Side-chain substitutions in an antibody Fv against a bacterial DUF1508 protein

A surface rich in serine, asparagine and glutamine, with charges of both signs scattered across it, poses a chemical problem: each polar group that a binder buries gives up water and needs a partner in return. The strands and loops of this bacterial DUF1508 domain-containing protein presented such a surface.

Target sequence: MENPKFELYKSSANSQYYFRLKAVNGKITLSSEGYIAKQSCKDGIASVKQNAPDEQRFERRQNNGSYTFVLKARNGEIIGRSQSYTSPASRDTGIDSVKEDAPNATVDDLC

Starting Fv, heavy and light variable domains: VH: QVQLVQSGPEVKKPGTSMKISCKASGFDFTDRPIQWVRQARGQRLEWIGWINPKSGETNYAQKFQERVTITRDMSTSTAYMELSSLRSEDTAVYYCAAPGPYNSGLAYWGQGTLVTVSS VL: DIQMTQSPSSLSASVGDRVTITCRASQSIDYKLNWYQQKPGRAPKLLIYAADLLQSGVPSRFSGSGSGTDFTLTISSLQPEDFATYYCQQGFSPPLTFGQGTKLEIK

Folding the sequences together gives this model.
Amino acid sequence: MENPKFELYKSSANSQYYFRLKAVNGKITLSSEGYIAKQSCKDGIASVKQNAPDEQRFERRQNNGSYTFVLKARNGEIIGRSQSYTSPASRDTGIDSVKEDAPNATVDDLC
Amino acid sequence: QVQLVQSGPEVKKPGTSMKISCKASGFDFTDRPIQWVRQARGQRLEWIGWINPKSGETNYAQKFQERVTITRDMSTSTAYMELSSLRSEDTAVYYCAAPGPYNSGLAYWGQGTLVTVSS
Amino acid sequence: DIQMTQSPSSLSASVGDRVTITCRASQSIDYKLNWYQQKPGRAPKLLIYAADLLQSGVPSRFSGSGSGTDFTLTISSLQPEDFATYYCQQGFSPPLTFGQGTKLEIK
Repeated sequence: MENPKFELYKSSANSQYYFRLKAVNGKITLSSEGYIAKQSCKDGIASVKQNAPDEQRFERRQNNGSYTFVLKARNGEIIGRSQSYTSPASRDTGIDSVKEDAPNATVDDLC
Repeated sequence: QVQLVQSGPEVKKPGTSMKISCKASGFDFTDRPIQWVRQARGQRLEWIGWINPKSGETNYAQKFQERVTITRDMSTSTAYMELSSLRSEDTAVYYCAAPGPYNSGLAYWGQGTLVTVSS
Repeated sequence: DIQMTQSPSSLSASVGDRVTITCRASQSIDYKLNWYQQKPGRAPKLLIYAADLLQSGVPSRFSGSGSGTDFTLTISSLQPEDFATYYCQQGFSPPLTFGQGTKLEIK
């Protein structure tokens, strides 16, 4: 029953729409920032699906022992961000999870 | 260039109302929620509420719920914040602010409007 | 309400110093933490959003880290223009709340 999925939701903090990608184990592997329109958020999901297979779209980051990554569209815009990891290895596993899961993940509309 | 330009300073008596305007330019007004924040001298920033300009939906901090009204006029790209039943502790600089295009951080701020409430 | 506690309340440092400011949330706010710089008489300026992402136009000497309840802002080499008050702010749930601020002064 546990397939990777995007969850689409609206935040009461700012009235914007967000998505997050969940792995089979329920862990969030990629999160968006806010979109004012729901359709723009759906387009963001489509962009993640298109870009996630391409290793060149991932940018690895580190700061004070925290390891993260962002996923970028072709135009350089950040379309998703990771959680913080405690090691480069676990961050790289997170990248692999997004590459594997995103292209075929279903979308669960929680709005 | 994105700008939020607020109306000028006001001096008010207790028990009256004030209404601040926040005119947006340099972006599609319906693309970003407009948030309102105030800061009394020497105090931390305090959130008042937001409006979604597209829908008109609002959310207010409970502290202000019974006294605040946030509105917008889409034809002029202007948000408004009105606070009624003013007290001396409402003396503060009031800001409108908006997020950037791809994040929820408040990247754009109005210049601030000083409202002084004195008896 | 989610309370945001900054530490220290103030600090003095010299140009070139590495400065670290902390922010603790009273409950988990995931990564929805923003950092602002405010100079006297000016509106706040966004530095960091989503805990560790640098706002466009902000110098790379600024960085953020953390998730959940514990967050840090780091200035790797303090410059004269960095004297200001710094605020953290949670964007997780209403009411949106700010820390008390950290005033950074030159030695």

Numbering runs sequentially along each chain, and antibody residues are marked heavy or light. All structures and binding outcomes here were computed, and none was checked by experiment.

The first candidate combined light Ala50→His and light Asp52→Gln in CDR-L2, and was predicted to diminish binding greatly. The Ala50 backbone had hydrogen-bonded to target Arg81, while Asp52 had formed a salt bridge with it. The candidate could not be placed reliably on the target. Removing the charge and adding a ring nearby may both have disturbed the arginine's site, and the starting design remained the running best.

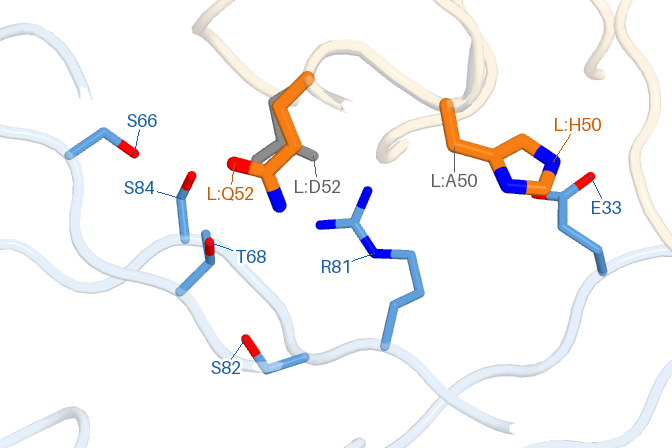
Light Ala50→His and Asp52→Gln, overlaid on the earlier pose near target Arg81, with old side chains gray, new ones orange and target residues blue. Each close-up shows one of several predicted models, with close polar atoms joined by dashes; some don't hold up in repeat predictions, and the text doesn't count them.

With light Tyr49→Phe in the framework and light Leu96→Ile in CDR-L3, the modelled interaction got weaker. Tyr49 had rested against target Glu33, and Leu96 against target Ala13. One substitution removed a hydroxyl and the other moved a branch toward the backbone, but the resulting pose was too uncertain to show which mattered. Both were dropped.

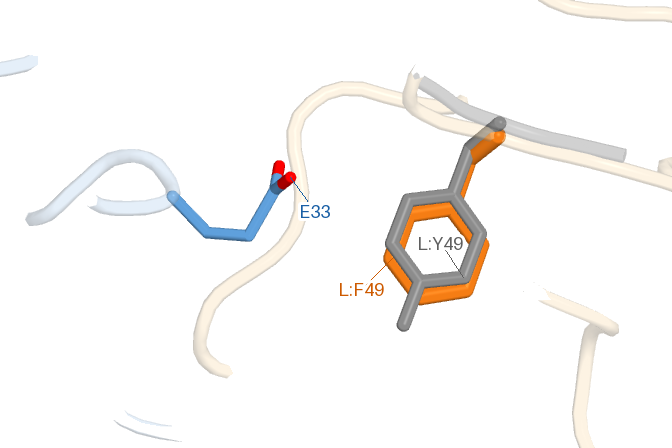
Light Tyr49→Phe beside target Glu33.

Heavy Pro101→His and heavy Ser104→Thr, both in CDR-H3, underperformed in silico and were discarded. Pro101 had made no lasting target contact, whereas Ser104 had hydrogen-bonded to target Glu33 through backbone and side chain. No dependable pose emerged, although losing proline's rigidity or adding a methyl group could have altered the loop.

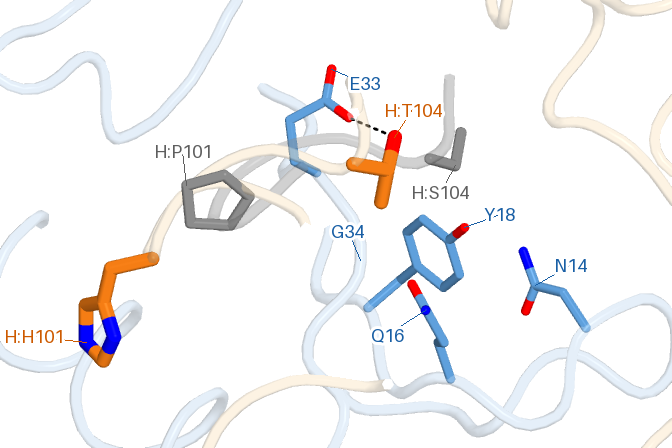
Heavy Ser104→Thr and Pro101→His with target Asn14, Gln16, Tyr18 and Glu33.

Pairing light Tyr31→Phe in CDR-L1 with light Leu96→Tyr was expected to reduce affinity. Tyr31 had lain against target Ser31 and Arg81, and phenylalanine preserved its ring. A tyrosine at light 96 might have crowded target Ala13, but the new contacts could not be established. The starting design stood.

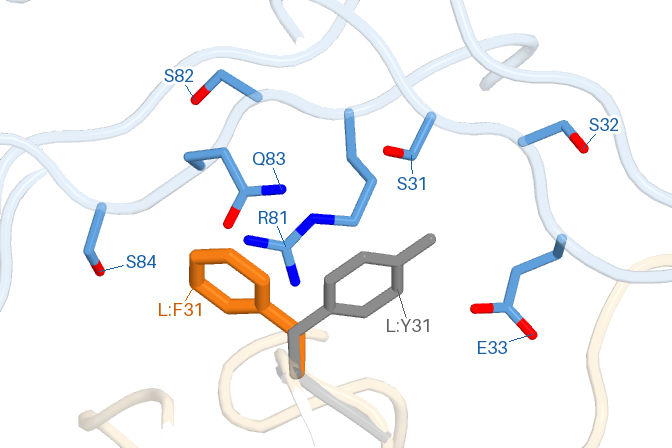
Light Tyr31→Phe, overlaid on the earlier pose near target Ser31 and Arg81.

Heavy Gln35→Tyr in CDR-H1 and heavy Glu57→Ile in CDR-H2 were together predicted to be very harmful. Gln35 had only grazed target Ala13 and Asn14, but Glu57 had made a salt bridge with target Lys10 and a hydrogen bond to target Ser15. Isoleucine can do neither, a plausible cost, though the pose was unresolved and the bulky tyrosine may have contributed. Neither was kept.

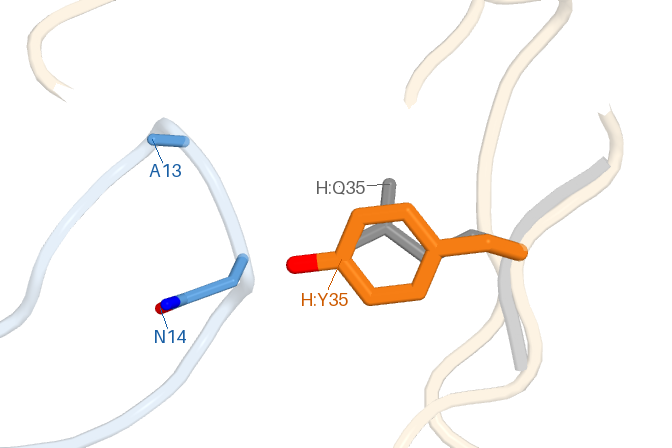
Heavy Gln35→Tyr, overlaid on the earlier pose beside target Ala13 and Asn14.

The next candidate, heavy Tyr102→Lys in CDR-H3 with light Pro94→Ala in CDR-L3, was predicted to boost binding. Lysine replaced the tyrosine's hydrogen bond to target Glu77 with a salt bridge. Alanine, which has the backbone NH that proline lacks, gave up contact with target Ala13 but made a backbone hydrogen bond to target Ser12. Elsewhere, heavy Gln35 and light Ser67 gained hydrogen bonds to the target backbone, while heavy Asn103 and Ser104 loosened their hold on target Glu33. Either substitution could have helped, and both entered the running best.

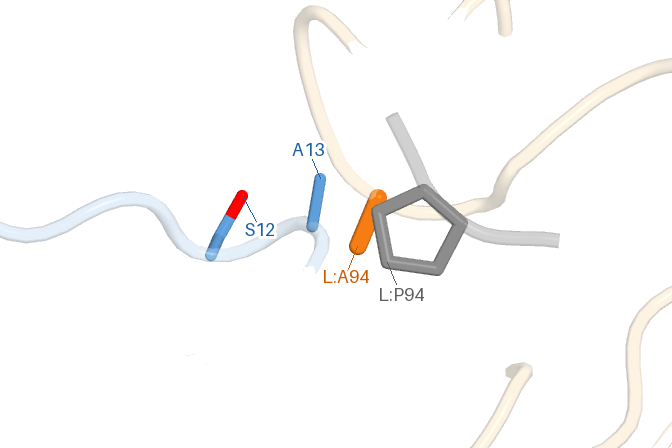
Light Pro94→Ala beside target Ser12 and Ala13.

Light Leu53→Asp in CDR-L2 and light Phe92→Ser in CDR-L3 left predicted binding about the same. Where leucine had made little contact, aspartate formed salt bridges with target Arg61 and Arg81, but it also approached the like charge of target Glu33. Attraction and repulsion may have cancelled. Light 92 stayed at the fringe, and the pair was not adopted.

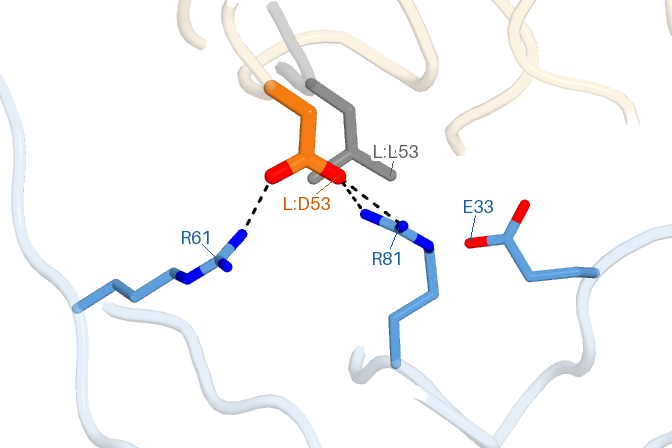
Light Leu53→Asp among target Glu33, Arg61 and Arg81.

Light Tyr31→Arg with light Tyr49→Trp was predicted to be harmless, though no improvement. Tyr31 had by now added a hydrogen bond to the backbone of target Ser32. Arginine traded the tyrosine's contacts for a hydrogen bond to the backbone of target Ser82 and contact with target Gln83. Tryptophan still leaned on target Glu33, and light Lys32 lost its hydrogen bond to target Tyr9. The exchange appeared even, and the running best was unchanged.

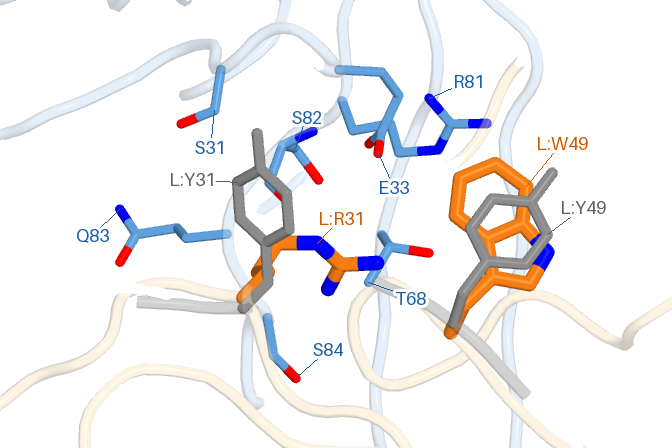
Light Tyr31→Arg and Tyr49→Trp with target Ser31, Glu33, Arg81, Ser82 and Gln83.

Light Lys32→Phe in CDR-L1 and light Ser93→Glu in CDR-L3 outperformed the running best in silico and were carried forward. Phenylalanine gave up the lysine's hydrogen bond to target Tyr9 but kept contact with target Tyr18. An aromatic neighbour may have suited that tyrosine better than a charged one. Glu93, like the serine before it, only brushed target Ser12 and Ala13, so the contacts did not reveal its share.

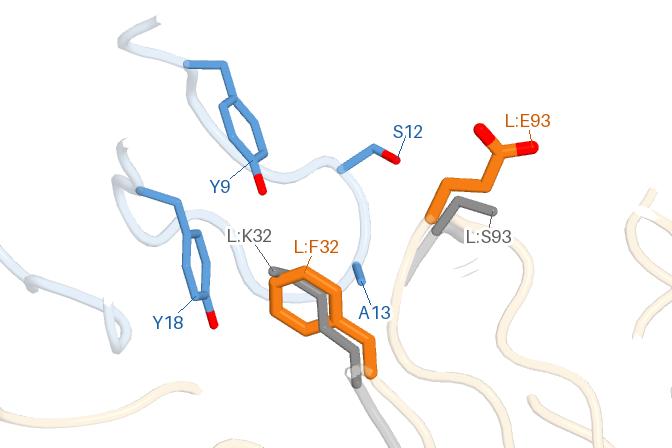
Light Lys32→Phe and Ser93→Glu with target Tyr9, Ser12, Ala13 and Tyr18.

Light Glu93→Asn with light Leu96→Met was expected to reduce affinity and was set aside. Light 93 remained peripheral, while methionine largely lost leucine's contact with target Ala13. The flexible, unbranched chain may have fitted less snugly, although an effect of the lost charge could not be excluded.

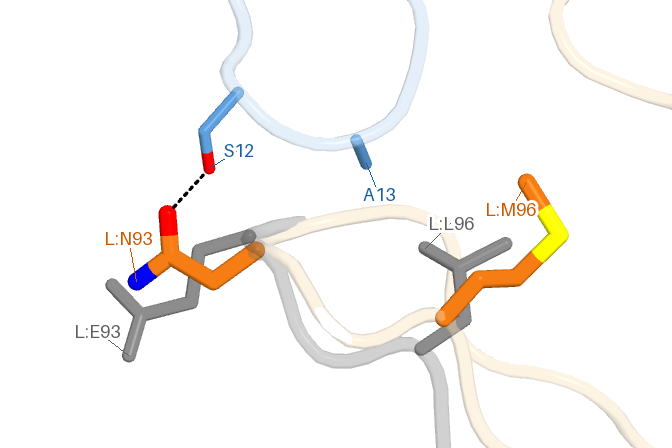
Light Glu93→Asn and Leu96→Met near target Ser12 and Ala13.

When heavy Pro33→Thr in CDR-H1 was combined with light Tyr31→Ile, the modelled interaction got much stronger. Threonine kept proline's contact with target Asn14. Isoleucine still lay against target Ser31 and Arg81, without the tyrosine's hydrogen bond to target Ser32. Light Asp30 gained hydrogen bonds to target Ser31 and Gln83, and light Leu53 settled against target Arg81. The smaller side chain perhaps let its neighbours approach, but the credit could not be divided. This became the running best.

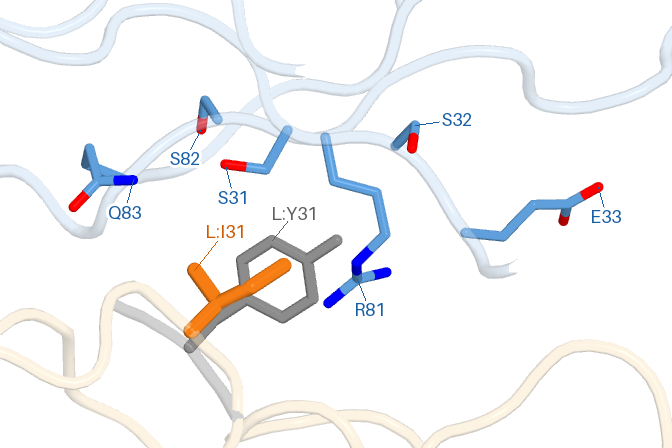
Light Tyr31→Ile near target Ser31, Ser32 and Arg81.

Heavy Ser104→Trp with light Leu96→Ile was predicted to diminish binding and was not retained. Ser104 now only skimmed target Tyr18, whereas tryptophan spread across target Tyr18, Ser32 and Glu33. Isoleucine preserved contact with target Ala13. Heavy Thr33 gained a hydrogen bond to the backbone of target Asn14, but heavy Asp31 lost contact with target Ile36. The added contacts did not explain the decline, though covering a carboxylate with a ring may have carried a cost.

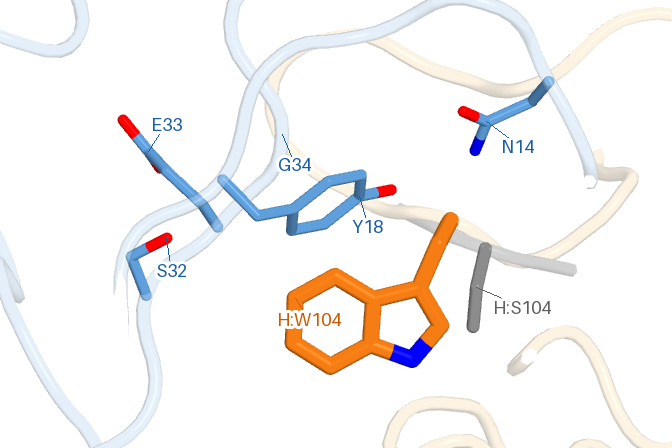
Heavy Ser104→Trp with target Tyr18, Ser32 and Glu33.

Heavy Pro99→Ile in CDR-H3 and light Asp30→Phe in CDR-L1 made little difference to expected affinity. Isoleucine reached target Asn14 and Gln16, where proline had made no stable contact. Phenylalanine exchanged aspartate's hydrogen bonds for packing against target Ile28, Ser31, Ser82 and Gln83. Heavy Thr33 gained hydrogen bonds, while light Ile31 lost contact with target Ser31 and light Ser63 with target Asn63. Gains and losses seemingly balanced, and the running best stood.

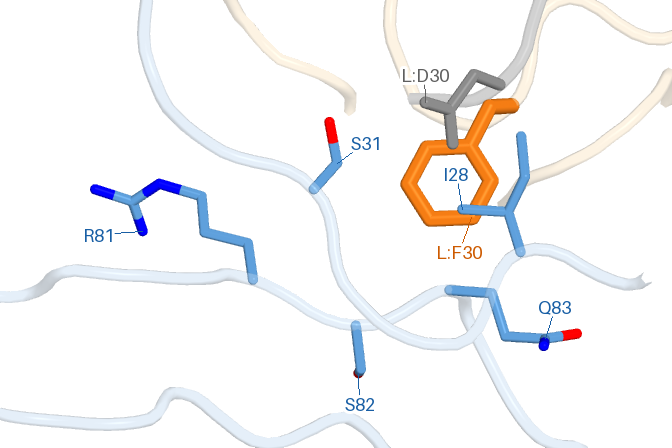
Light Asp30→Phe among target Ile28, Ser31, Ser82 and Gln83.

Heavy Pro99→Ile paired with light Phe92→Val also performed about level with the running best in silico. Isoleucine again met target Asn14 and Gln16. Valine lost phenylalanine's faint contact with target Arg20 and stayed marginal to target Ser11 and Ala13. The extra packing brought no evident net benefit, and neither substitution was kept.

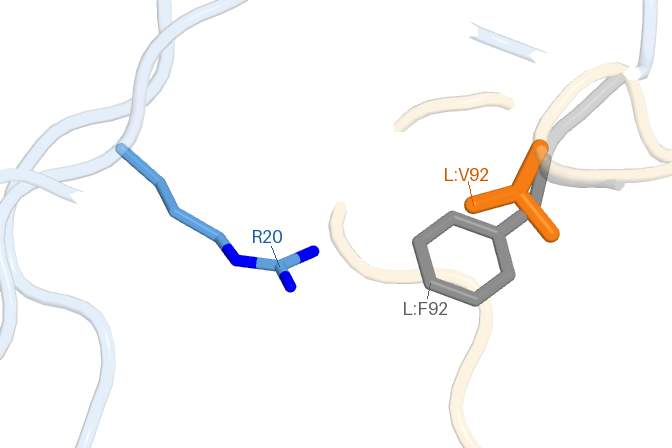
Light Phe92→Val near target Arg20.

Heavy Asn59→Leu in CDR-H2 with light Ile31→Tyr was predicted to be harmful and was rejected. Leucine touched target Ser12 but could not reproduce asparagine's hydrogen bond to its backbone. Tyrosine restored the bond to target Ser32, yet light Leu53 lost contact with target Arg81 and light Ser63 with target Asn63. This fitted the idea that a ring at light 31 held its neighbours away, although the lost asparagine bond could also have been responsible.

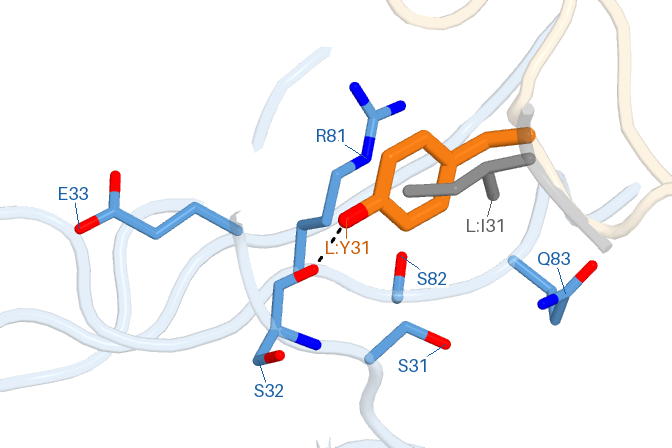
Light Ile31→Tyr near target Ser31, Ser32 and Arg81.

The best design overall carried heavy Pro33→Thr and Tyr102→Lys with light Tyr31→Ile, Lys32→Phe, Ser93→Glu and Pro94→Ala. It had a confidently modelled interface and was predicted to bind far better than the starting Fv.

Final design: VH: QVQLVQSGPEVKKPGTSMKISCKASGFDFTDRTIQWVRQARGQRLEWIGWINPKSGETNYAQKFQERVTITRDMSTSTAYMELSSLRSEDTAVYYCAAPGPKNSGLAYWGQGTLVTVSS VL: DIQMTQSPSSLSASVGDRVTITCRASQSIDIFLNWYQQKPGRAPKLLIYAADLLQSGVPSRFSGSGSGTDFTLTISSLQPEDFATYYCQQGFEAPLTFGQGTKLEIK

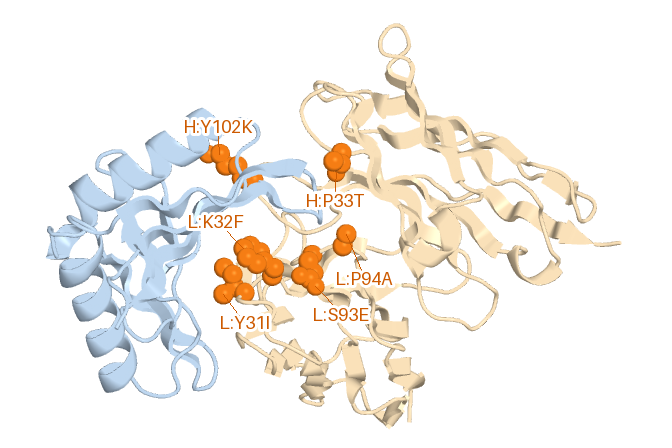
The final complex, with the target pale blue, the binder pale orange and the side chains that differ from the start as orange spheres.

Substitutions came in pairs, so preferences at single positions remain inferences. The predictions favored complementary charges: heavy Glu57 for target Lys10, heavy Lys102 for target Glu77, and light Asp52 for target Arg81. Around target Ser12 to Ser15, they favored hydrogen bonding from heavy Gln35, Trp50, Asn52 and Asn59 and the backbone of light Ala94, with heavy Thr33 and light Leu96 fitting alongside. They also favored aromatic light Phe32 against target Tyr18, compact light Ile31 against target Ser31 and Arg81, and a small light Ala50 whose backbone met that arginine. Light framework residues extended the interface to target Asn63, Asn64 and Ser84.

The predictions disfavored every candidate that removed the acid at heavy 57 or light 52, replaced light Leu96, enlarged heavy Ser104 or made heavy Asn59 nonpolar. Light 92 tolerated smaller residues, while an acid at light 53, near target Glu33, and extra packing from heavy 99 or light 30 brought no net predicted gain.